# Design review: a nanobody against a Lutibacter DUF4369 protein

The target is a DUF4369 domain-containing protein from Lutibacter. Its site combines a helical face rich in charged residues with neighbouring strands and loops. Nothing here has been measured: the structures and all effects on binding are computed predictions.

Target sequence: MKTFLNLIIVLFSLSTSCESQEVNQKIHINYKAQTRGFLYKISLNNNVLEIDNNGTLKSKILNSQQFSEIEKLVFNINFDEIKNNISIDDLAVDKAIEGVFEVKINSKTHLLNLNHNNLPVKIEELFSQLERYLE

Starting nanobody: QVQLVEYGGGSVQAGGYLRLSCVASGSIKKLVTMGWYRQAPGKERELVASISRFAGINYADSVKGRFTISRDNAKNTVYLQMNSLKPEDTAVYYCAAREAGKKPVQYWGQGTQVTVSS

The two are predicted to dock like this:
């Protein structure tokens, strides 16, 4: 009787573990590049995508396929590598427009200061895909 | 496959102006940056101006204040307005396009000649 009850508890625990592995991740993206006479903003919050291009605002609610595509792009970003590559010289380049990039993955936050006119490759790819959803 | 076709080259006197256009066709949804390069005889090809779909614009120092790049997304066309032209601007001008996530230019037009006489 004890052994049978223990078997049932173990099986129930395994079922619960499998279900928890399917929990979708929460991703929030905020980007803003601004200077005199220029504004470019991206916001992704709870599948609501908004892009503001100098006062022209476009928005869309992403479906699950589109959100999954964005998850893959975000997970391919190596934030430490980007930070090391841009920390010294990119923001000192003449004509740089500083962009502040924030992404939250569940409870973890990544912040980067970027040159809007010379975006890192993986971030350029992400922004390009977000723009294509609004076309 | 992407095809780029340049229009608007020609000959003008110093101080004159020209307007180039580049029409993109084919699998253009991957493109993120379009622009203009130029190559004078015996010189390396150099960036003149570029424009991204995120409204980011770059100019070579030698053309700032004289040239203006713009984009018409509905027509998949990029323009280069060239004002106050100098003999030093004489070159073949190439339209160029780059895909998101890839840094070297992947697509080139055949080029259009710009000649500026003194």
């Amino acid at each position: 009787m004890k052994t049978f009850l223990n078997l049932i508890i173990v099986l129930f625990s395994l079922s619960t573990s499998c279900e928890s592995q399917e929990v979708n991740q929460k991703i929030h993206i905020n980007y803003k590049a601004q200077t005199r006479g220029f504004l470019y903003k991206i916001s992704l919050n709870n599948n609501v995508l908004e892009i503001d291009n100098n006062g022209t605002l476009k928005s869309k609610i992403l479906n699950s396929q589109q959100f999954s595509e964005i998850e893959k792009l975000v997970f391919n970003i190596n934030f430490d590598e980007i930070k090391n590559n841009i920390s010294i010289d990119d923001l000192a380049v003449d004509k740089a427009i500083e962009g502040v990039f924030e992404v939250k993955i569940n409870s973890k936050t990544h912040l980067l200061n970027l040159n809007h006119n010379n975006l890192p490759v993986k971030i350029e790819e992400l922004f390009s895909q977000l723009e294509r959803y609004l076309e | 496959q992407v095809q780029l076709v340049e229009y608007g080259g020609g000959s003008v006197q110093a101080g004159g102006y020209l307007r180039l256009s580049c029409v993109a066709s084919g699998s253009i949804k991957k493109l993120v940056t379009m622009g203009w390069y130029r190559q004078a005889p015996g010189k390396e090809r150099e960036l003149v101006a570029s424009i991204s779909r995120f409204a980011g614009i770059n100019y070579a120092d030698s053309v700032k204040g004289r040239f203006t790049i713009s984009r018409d997304n509905a027509k998949n066309t990029v323009y280069l307005q060239m004002n106050s032209l100098k003999p030093e601007d004489t070159a073949v001008y190439y339209c160029a396009a780059r895909e998101a996530g890839k840094k070297p230019v992947q697509y080139w037009g055949q080029g259009t000649q710009v000649t500026v006489s003194s």

Numbering is sequential along each chain, not by an antibody scheme. In the starting model, the binder's CDR2 lies between the target's strand residues Phe38 and Tyr40 and the helix carrying Glu124, which CDR1 and CDR3 also reach. Each mutant is made from the running best and compared with it, and its changes carry forward only if it takes that place.

## F54W + I57Y

F54W + I57Y is predicted to bind worse. Binder Phe54, in CDR2, nestles among target Tyr40, Leu119, Glu124, Phe127, Ser128 and Glu131, while binder Ile57 makes a backbone hydrogen bond to target Asn117. The mutant cannot be placed reliably. Larger rings may crowd the site, but neither change is tested alone.

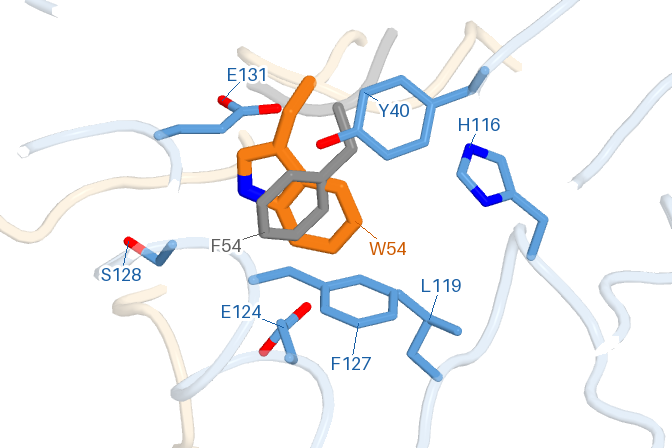
F54W near target Tyr40, Leu119 and Phe127, with the old side chain gray, the new one orange and target residues blue. Throughout, dashed lines are the polar contacts of just the one model drawn; the text goes by what most predictions agree on, which may be fewer bonds.

## F54S

With F54S, the modelled interaction gets much weaker. Serine removes the ring that lies against target Tyr40, Leu119 and Phe127, and no dependable binding geometry emerges. This single change suggests that filling that hydrophobic patch anchors the nanobody.

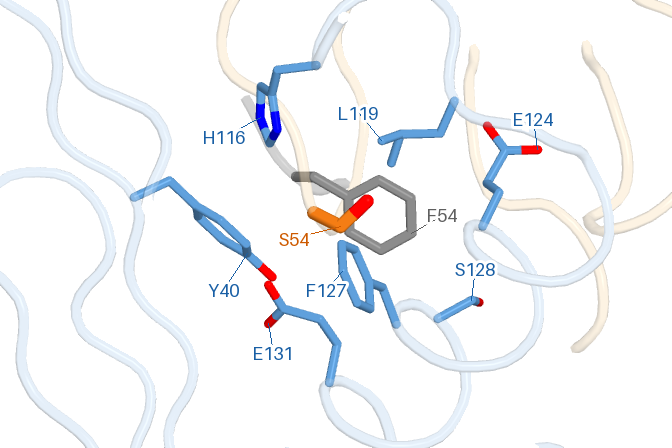
F54S among target Tyr40, Leu119 and Phe127.

## K29S + V32L

K29S + V32L, in CDR1, is predicted to impair binding. Binder Lys29 only grazes target Arg132, whereas binder Val32 rests against target Glu124. Leucine may fit less well beside the helix, but the mutant's placement is too uncertain to show a cause.

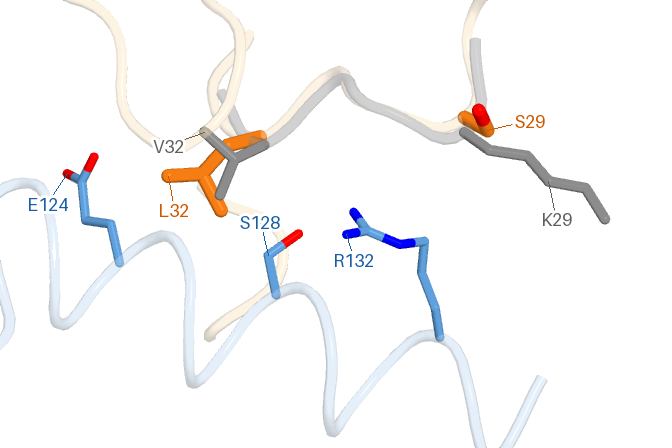
K29S + V32L beside target Glu124, Ser128 and Arg132.

## A55G + K102T

A55G + K102T is predicted to bind better and becomes the running best. In CDR2, Ala55 leans on target Phe38, while its glycine replacement only brushes target Phe38 and His116. In CDR3, Lys102 and then Thr102 both skim target Val121, with threonine also near target Glu124. These contacts do not explain the gain. Glycine may let the backbone beside binder Phe54 relax, though either change could be responsible.

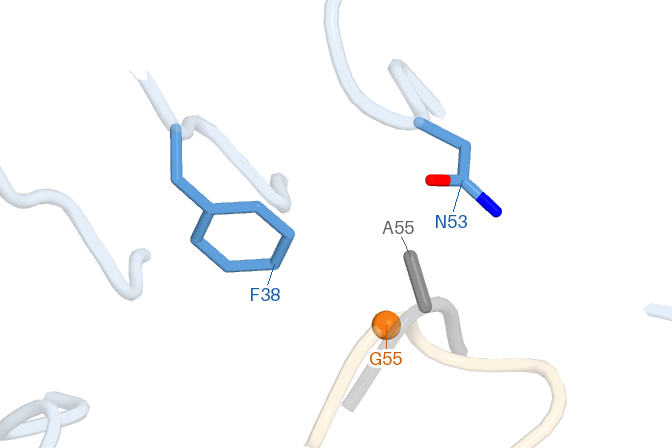
A55G near target Phe38 and Asn53.

## K29Q + T102Y

The modelled interaction gets stronger with K29Q + T102Y, and both changes are kept. Binder Gln29 forms a backbone hydrogen bond to target Arg132, which lysine scarcely reached, and removes a positive charge near that arginine. Binder Tyr102 remains as peripheral as threonine.

Elsewhere, target Glu124 gains a salt bridge from binder Lys103 and a backbone hydrogen bond from binder Gly101, although binder Lys64 comes close to the like-charged target Lys95. The benefit may therefore be partly indirect and cannot be assigned to one change.

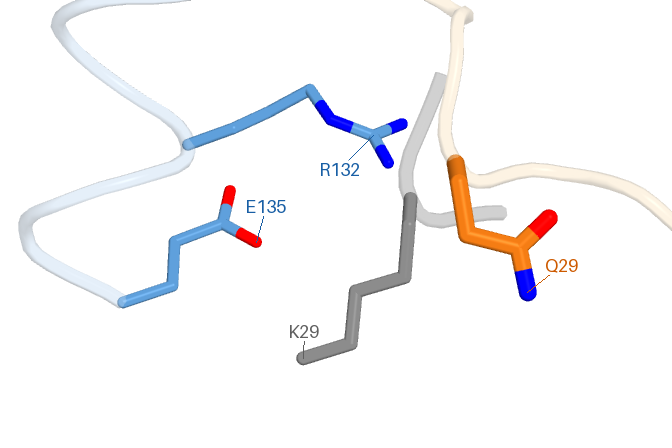
K29Q beside target Arg132 and Glu135.

## S50I

S50I is predicted to bind far worse. In the running best, Ser50 of CDR2 sits against target Leu91 and hydrogen-bonds to its backbone. The isoleucine mutant has no convincing docked arrangement. Its side chain lacks the hydroxyl and adds branched bulk, probably where there is little room.

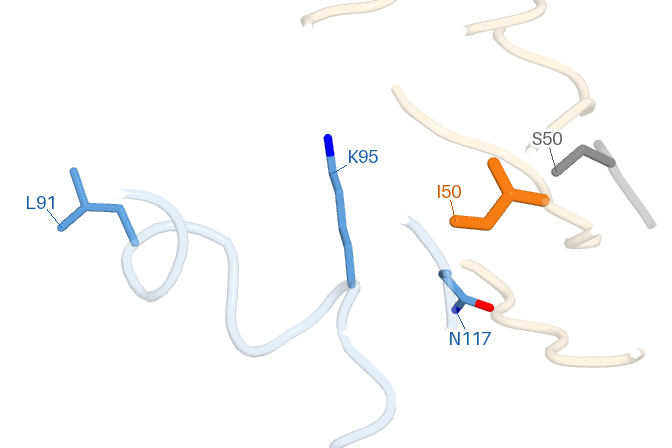
S50I near target Leu91, Lys95 and Asn117.

## R98Y + Y102N

R98Y + Y102N weakens the modelled interaction. Binder Arg98, in CDR3, forms salt bridges with target Asp89 and Glu124 and lies along target Leu91. Tyrosine keeps only a glancing contact with Glu124, and binder Asn102 has no stable partner. Losing the positive charge between these acids is a plausible cause, and a new hydrogen bond from binder Lys64 to the backbone of target Val93 does not rescue the pair.

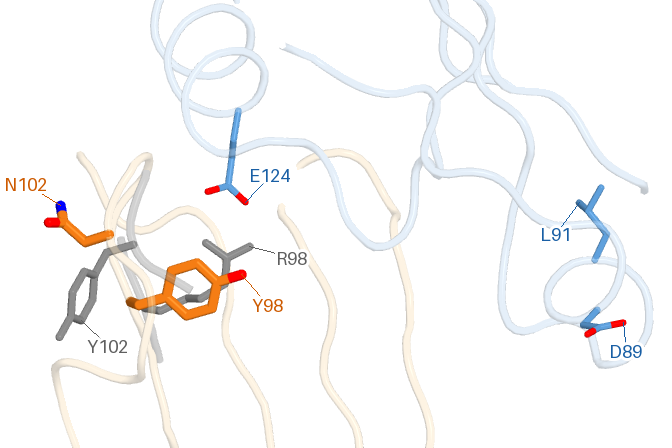
R98Y + Y102N with target Asp89, Leu91 and Glu124.

## G56I + Y59T

G56I + Y59T is predicted to impair binding severely. The original CDR2 residues make only faint contacts, Gly56 with target Phe38, His116 and Asn117, and Tyr59 with target Val93. The mutant cannot be positioned with confidence, and such light contacts do not account for the loss. The loop may need glycine's flexibility or tyrosine's internal support.

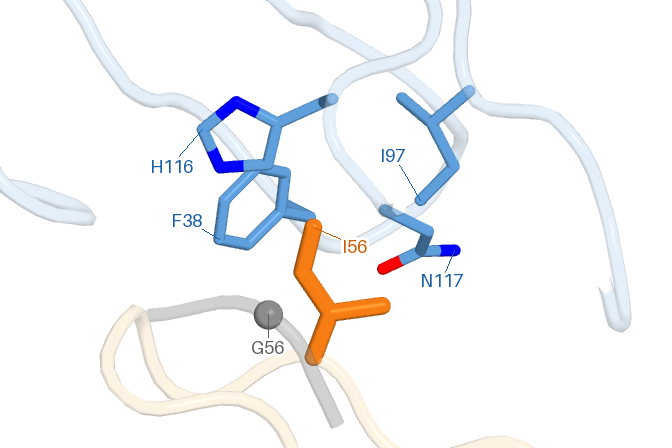
G56I near target Phe38, His116 and Asn117.

## F54Y + I57P

The F54Y + I57P mutant is predicted to bind worse. Binder Tyr54 stays in the aromatic patch and adds hydrogen bonds to target Glu124, but loses close contact with target Ser128 and Glu131. Proline at binder position 57 trades a marginal contact with target Asn117 for one with target Phe38. The hydroxyl may displace the ring, or proline may strain CDR2; extra hydrogen bonds do not guarantee a gain.

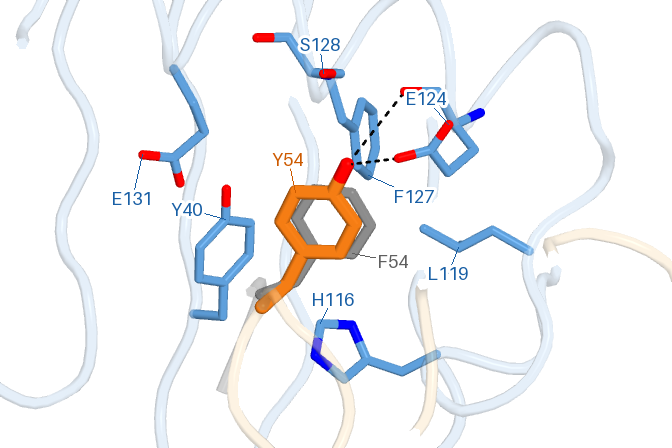
F54Y among target Tyr40, Glu124, Phe127, Ser128 and Glu131.

## N58D + Y59K

With N58D + Y59K, the modelled interaction gets weaker. Binder Asn58 rests on target Val93, whereas aspartate merely approaches target Lys95, forming no salt bridge despite the opposite charges. Binder Lys59 finds no lasting contact. Farther off, binder Lys103 loses its salt bridge to target Glu124 and binder Arg53 nears target Arg132, so the cost may extend beyond the changed positions.

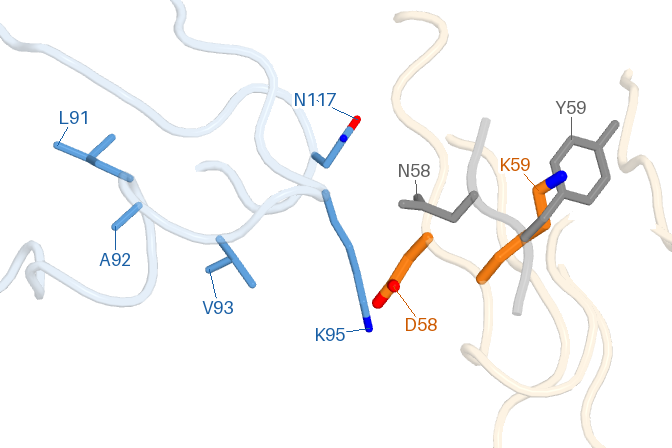
N58D + Y59K near target Val93, Lys95 and Asn117.

## S50M + P104Y

S50M + P104Y is predicted to impair binding. Binder Met50 meets target Asp94 instead of Leu91, and binder Tyr104 loses proline's light touch on target Asp90. The nanobody shifts: its Thr33 and Ser52 engage target Asn117, but the salt bridges from binder Arg53 to target Glu135 and binder Arg98 to target Glu124 disappear. This fits a need for serine at position 50, though replacing the CDR3 proline may also matter.

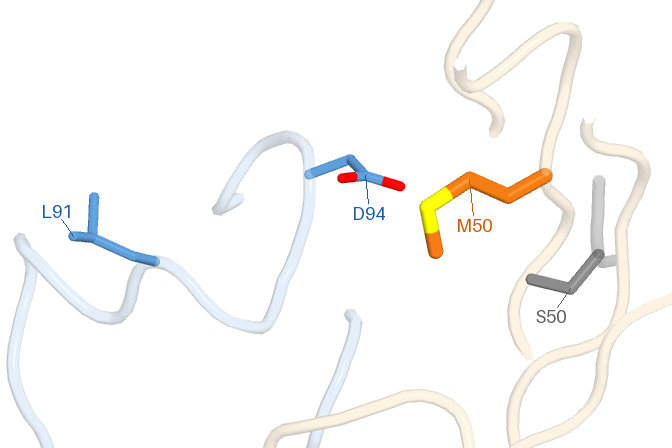
S50M beside target Leu91 and Asp94.

## F54V + R98S

F54V + R98S makes the modelled interaction much weaker. The mutant has no trustworthy placement, so the explanation rests on the old contacts. Valine probably covers too little of the patch around target Tyr40 and Phe127, and serine cannot replace arginine's salt bridges to target Asp89 and Glu124.

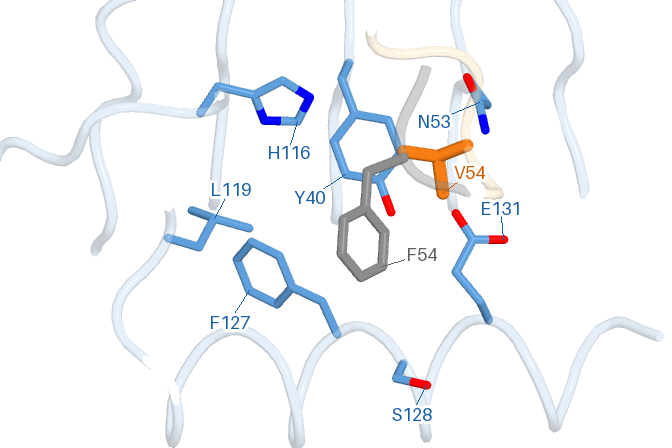
F54V, with the mutant overlaid on the earlier design's pose, near target Tyr40, Leu119 and Phe127.

## G55N + K103S

G55N + K103S is predicted to bind far worse. In the running best, binder Lys103 lies against target Ser87, Ile88, Asp89 and Val121 and pairs backbones with target Asp90. It also hydrogen-bonds to target Asn118 and the Leu119 backbone and forms a salt bridge with target Glu124. Binder Gly55 only skirts target Phe38 and Asn53. The mutant's orientation is unresolved. Serine's lack of reach and charge is a likely cause, though asparagine could also disturb CDR2.

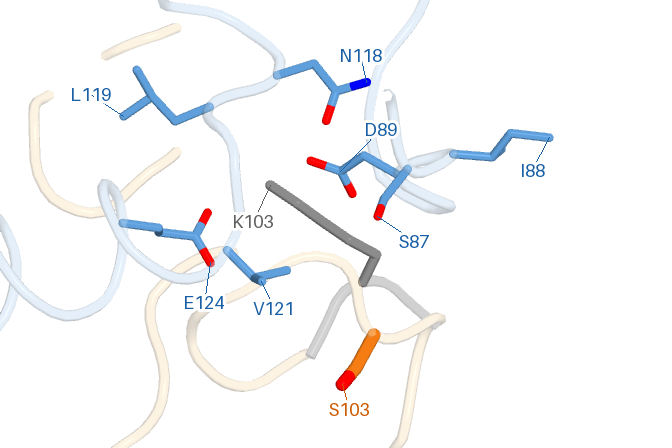
K103S, with the mutant superimposed on the earlier design's pose, near target Asp89, Asn118, Leu119 and Glu124.

## N58Y + V105F

The modelled interaction weakens with N58Y + V105F. Binder Asn58 contacts target Val93, while binder Val105 sits against target Leu91 and makes a backbone hydrogen bond to target Asp90. Neither aromatic replacement keeps a consistent contact, suggesting that one or both fit this loop poorly. Binder Lys64 moves away from target Lys95, but any relief of repulsion appears insufficient.

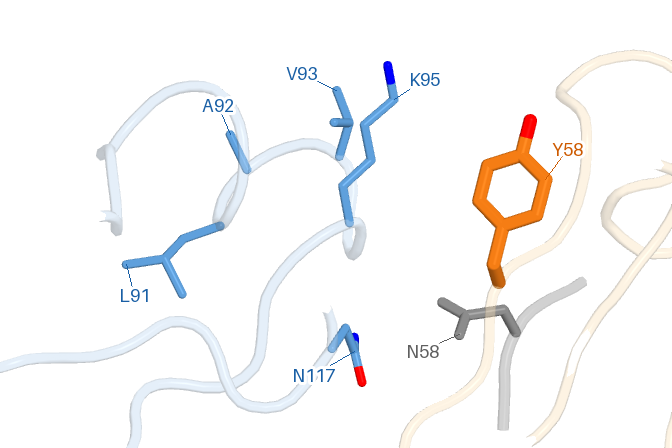
N58Y near target Ala92, Val93 and Asn117.

## S50Q

S50Q is predicted to bind worse. Glutamine loses serine's hold on target Leu91 without finding another partner, and binder Gly101 loses its hydrogen bond to target Glu124. Polarity alone thus seems inadequate at position 50. Together with the isoleucine and methionine mutants, this points to a need for a short side chain.

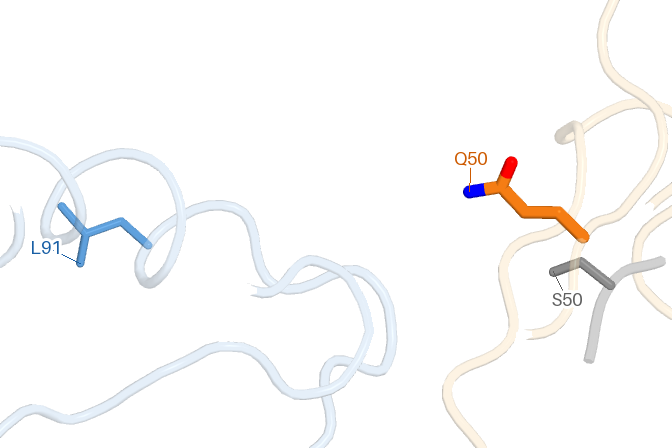
S50Q beside target Leu91.

## R53Y + R98L

R53Y + R98L is predicted to impair binding greatly. It removes the charges that link binder Arg53 to target Glu135 and binder Arg98 to target Asp89 and Glu124, and no reliable complex is obtained. Neutral bulk seems a poor substitute opposite these acids, although each change's share is unknown.

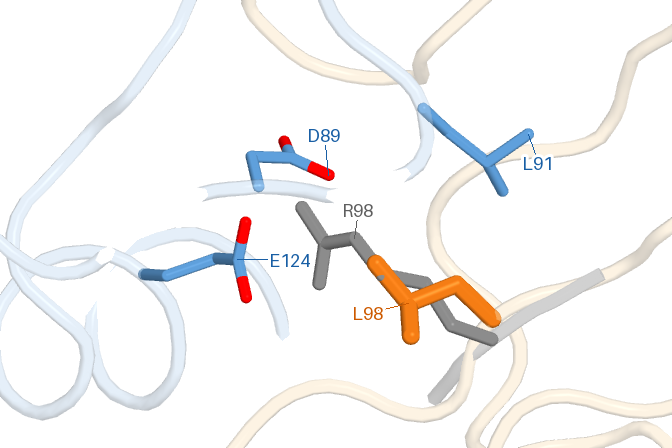
R98L, with the mutant overlaid on the earlier design's pose, beside target Asp89, Leu91 and Glu124.

## R53F + K103R

R53F + K103R gives a weaker modelled interaction. Binder Phe53 keeps the backbone hydrogen bond to target Asn53 but loses the salt bridge to target Glu135. Binder Arg103 preserves lysine's polar links but no longer lies against target Ser87 and Val121. Either loss could outweigh the new contacts of binder Asn58 with target Ala92 and binder Arg98 with target Asp89.

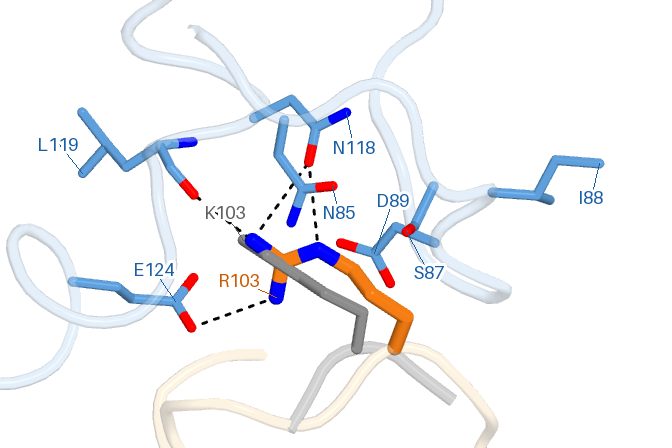
K103R among target Ser87, Asp89, Asn118 and Glu124.

## T33K

T33K is predicted to improve binding and is carried forward. Like the threonine it replaces in CDR1, lysine rests against target Leu91, but it also forms a salt bridge with target Asp89 and a hydrogen bond to the backbone of target Asn117. Its length and charged tip probably explain the gain, which holds even though binder Arg53 now approaches the like-charged target Arg132.

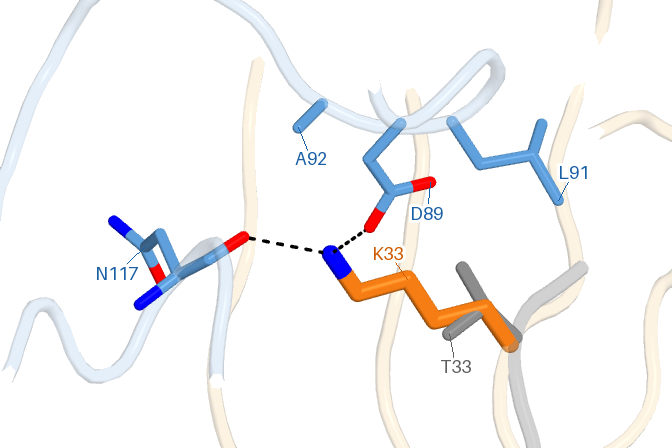
T33K beside target Asp89, Leu91 and Asn117.

## K29Q + T33K + A55G + K102Y

The overall best design carries K29Q + T33K + A55G + K102Y. It is predicted to bind far better than the starting nanobody, and its interface is modelled with confidence.

Final nanobody: QVQLVEYGGGSVQAGGYLRLSCVASGSIQKLVKMGWYRQAPGKERELVASISRFGGINYADSVKGRFTISRDNAKNTVYLQMNSLKPEDTAVYYCAAREAGYKPVQYWGQGTQVTVSS

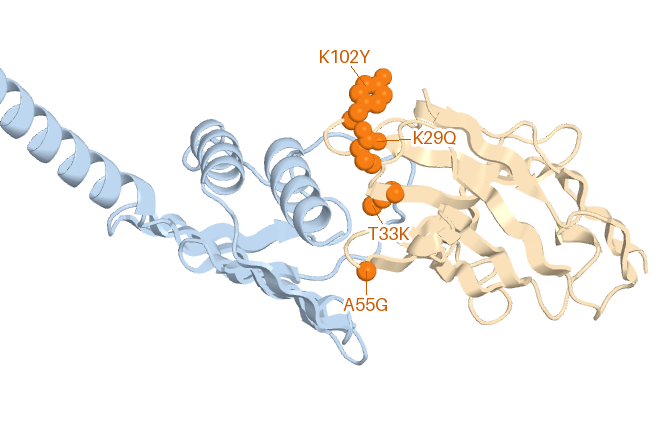
The whole final complex, with the target pale blue, the binder pale orange and side chains that differ from the start as orange spheres.

## What this target wants from a binder

The predictions favor phenylalanine at binder position 54, against target Tyr40, Leu119 and Phe127, and serine at position 50, bonded to the backbone of target Leu91. Single changes support both choices. Binder Val105 and framework residues Tyr37 and Leu47 supply further nonpolar contact with that leucine, though the latter two are untested.

They also favor long, positive side chains opposite the target's acids: binder Lys33 at Asp89, Arg98 between Asp89 and Glu124, Lys103 at Glu124 and Arg53 at Glu135. Of these, only Lys33 is isolated by a single change. Binder Gln29, Gly55 and Tyr102 are worth retaining, with the caveat that each arrives as part of a pair.

The predictions argue against shrinking the ring at binder position 54 or enlarging position 50. Less directly, paired changes warn against larger aromatics at 54, neutral residues at 53, 98 or 103, and added bulk at 56, 58 or 105.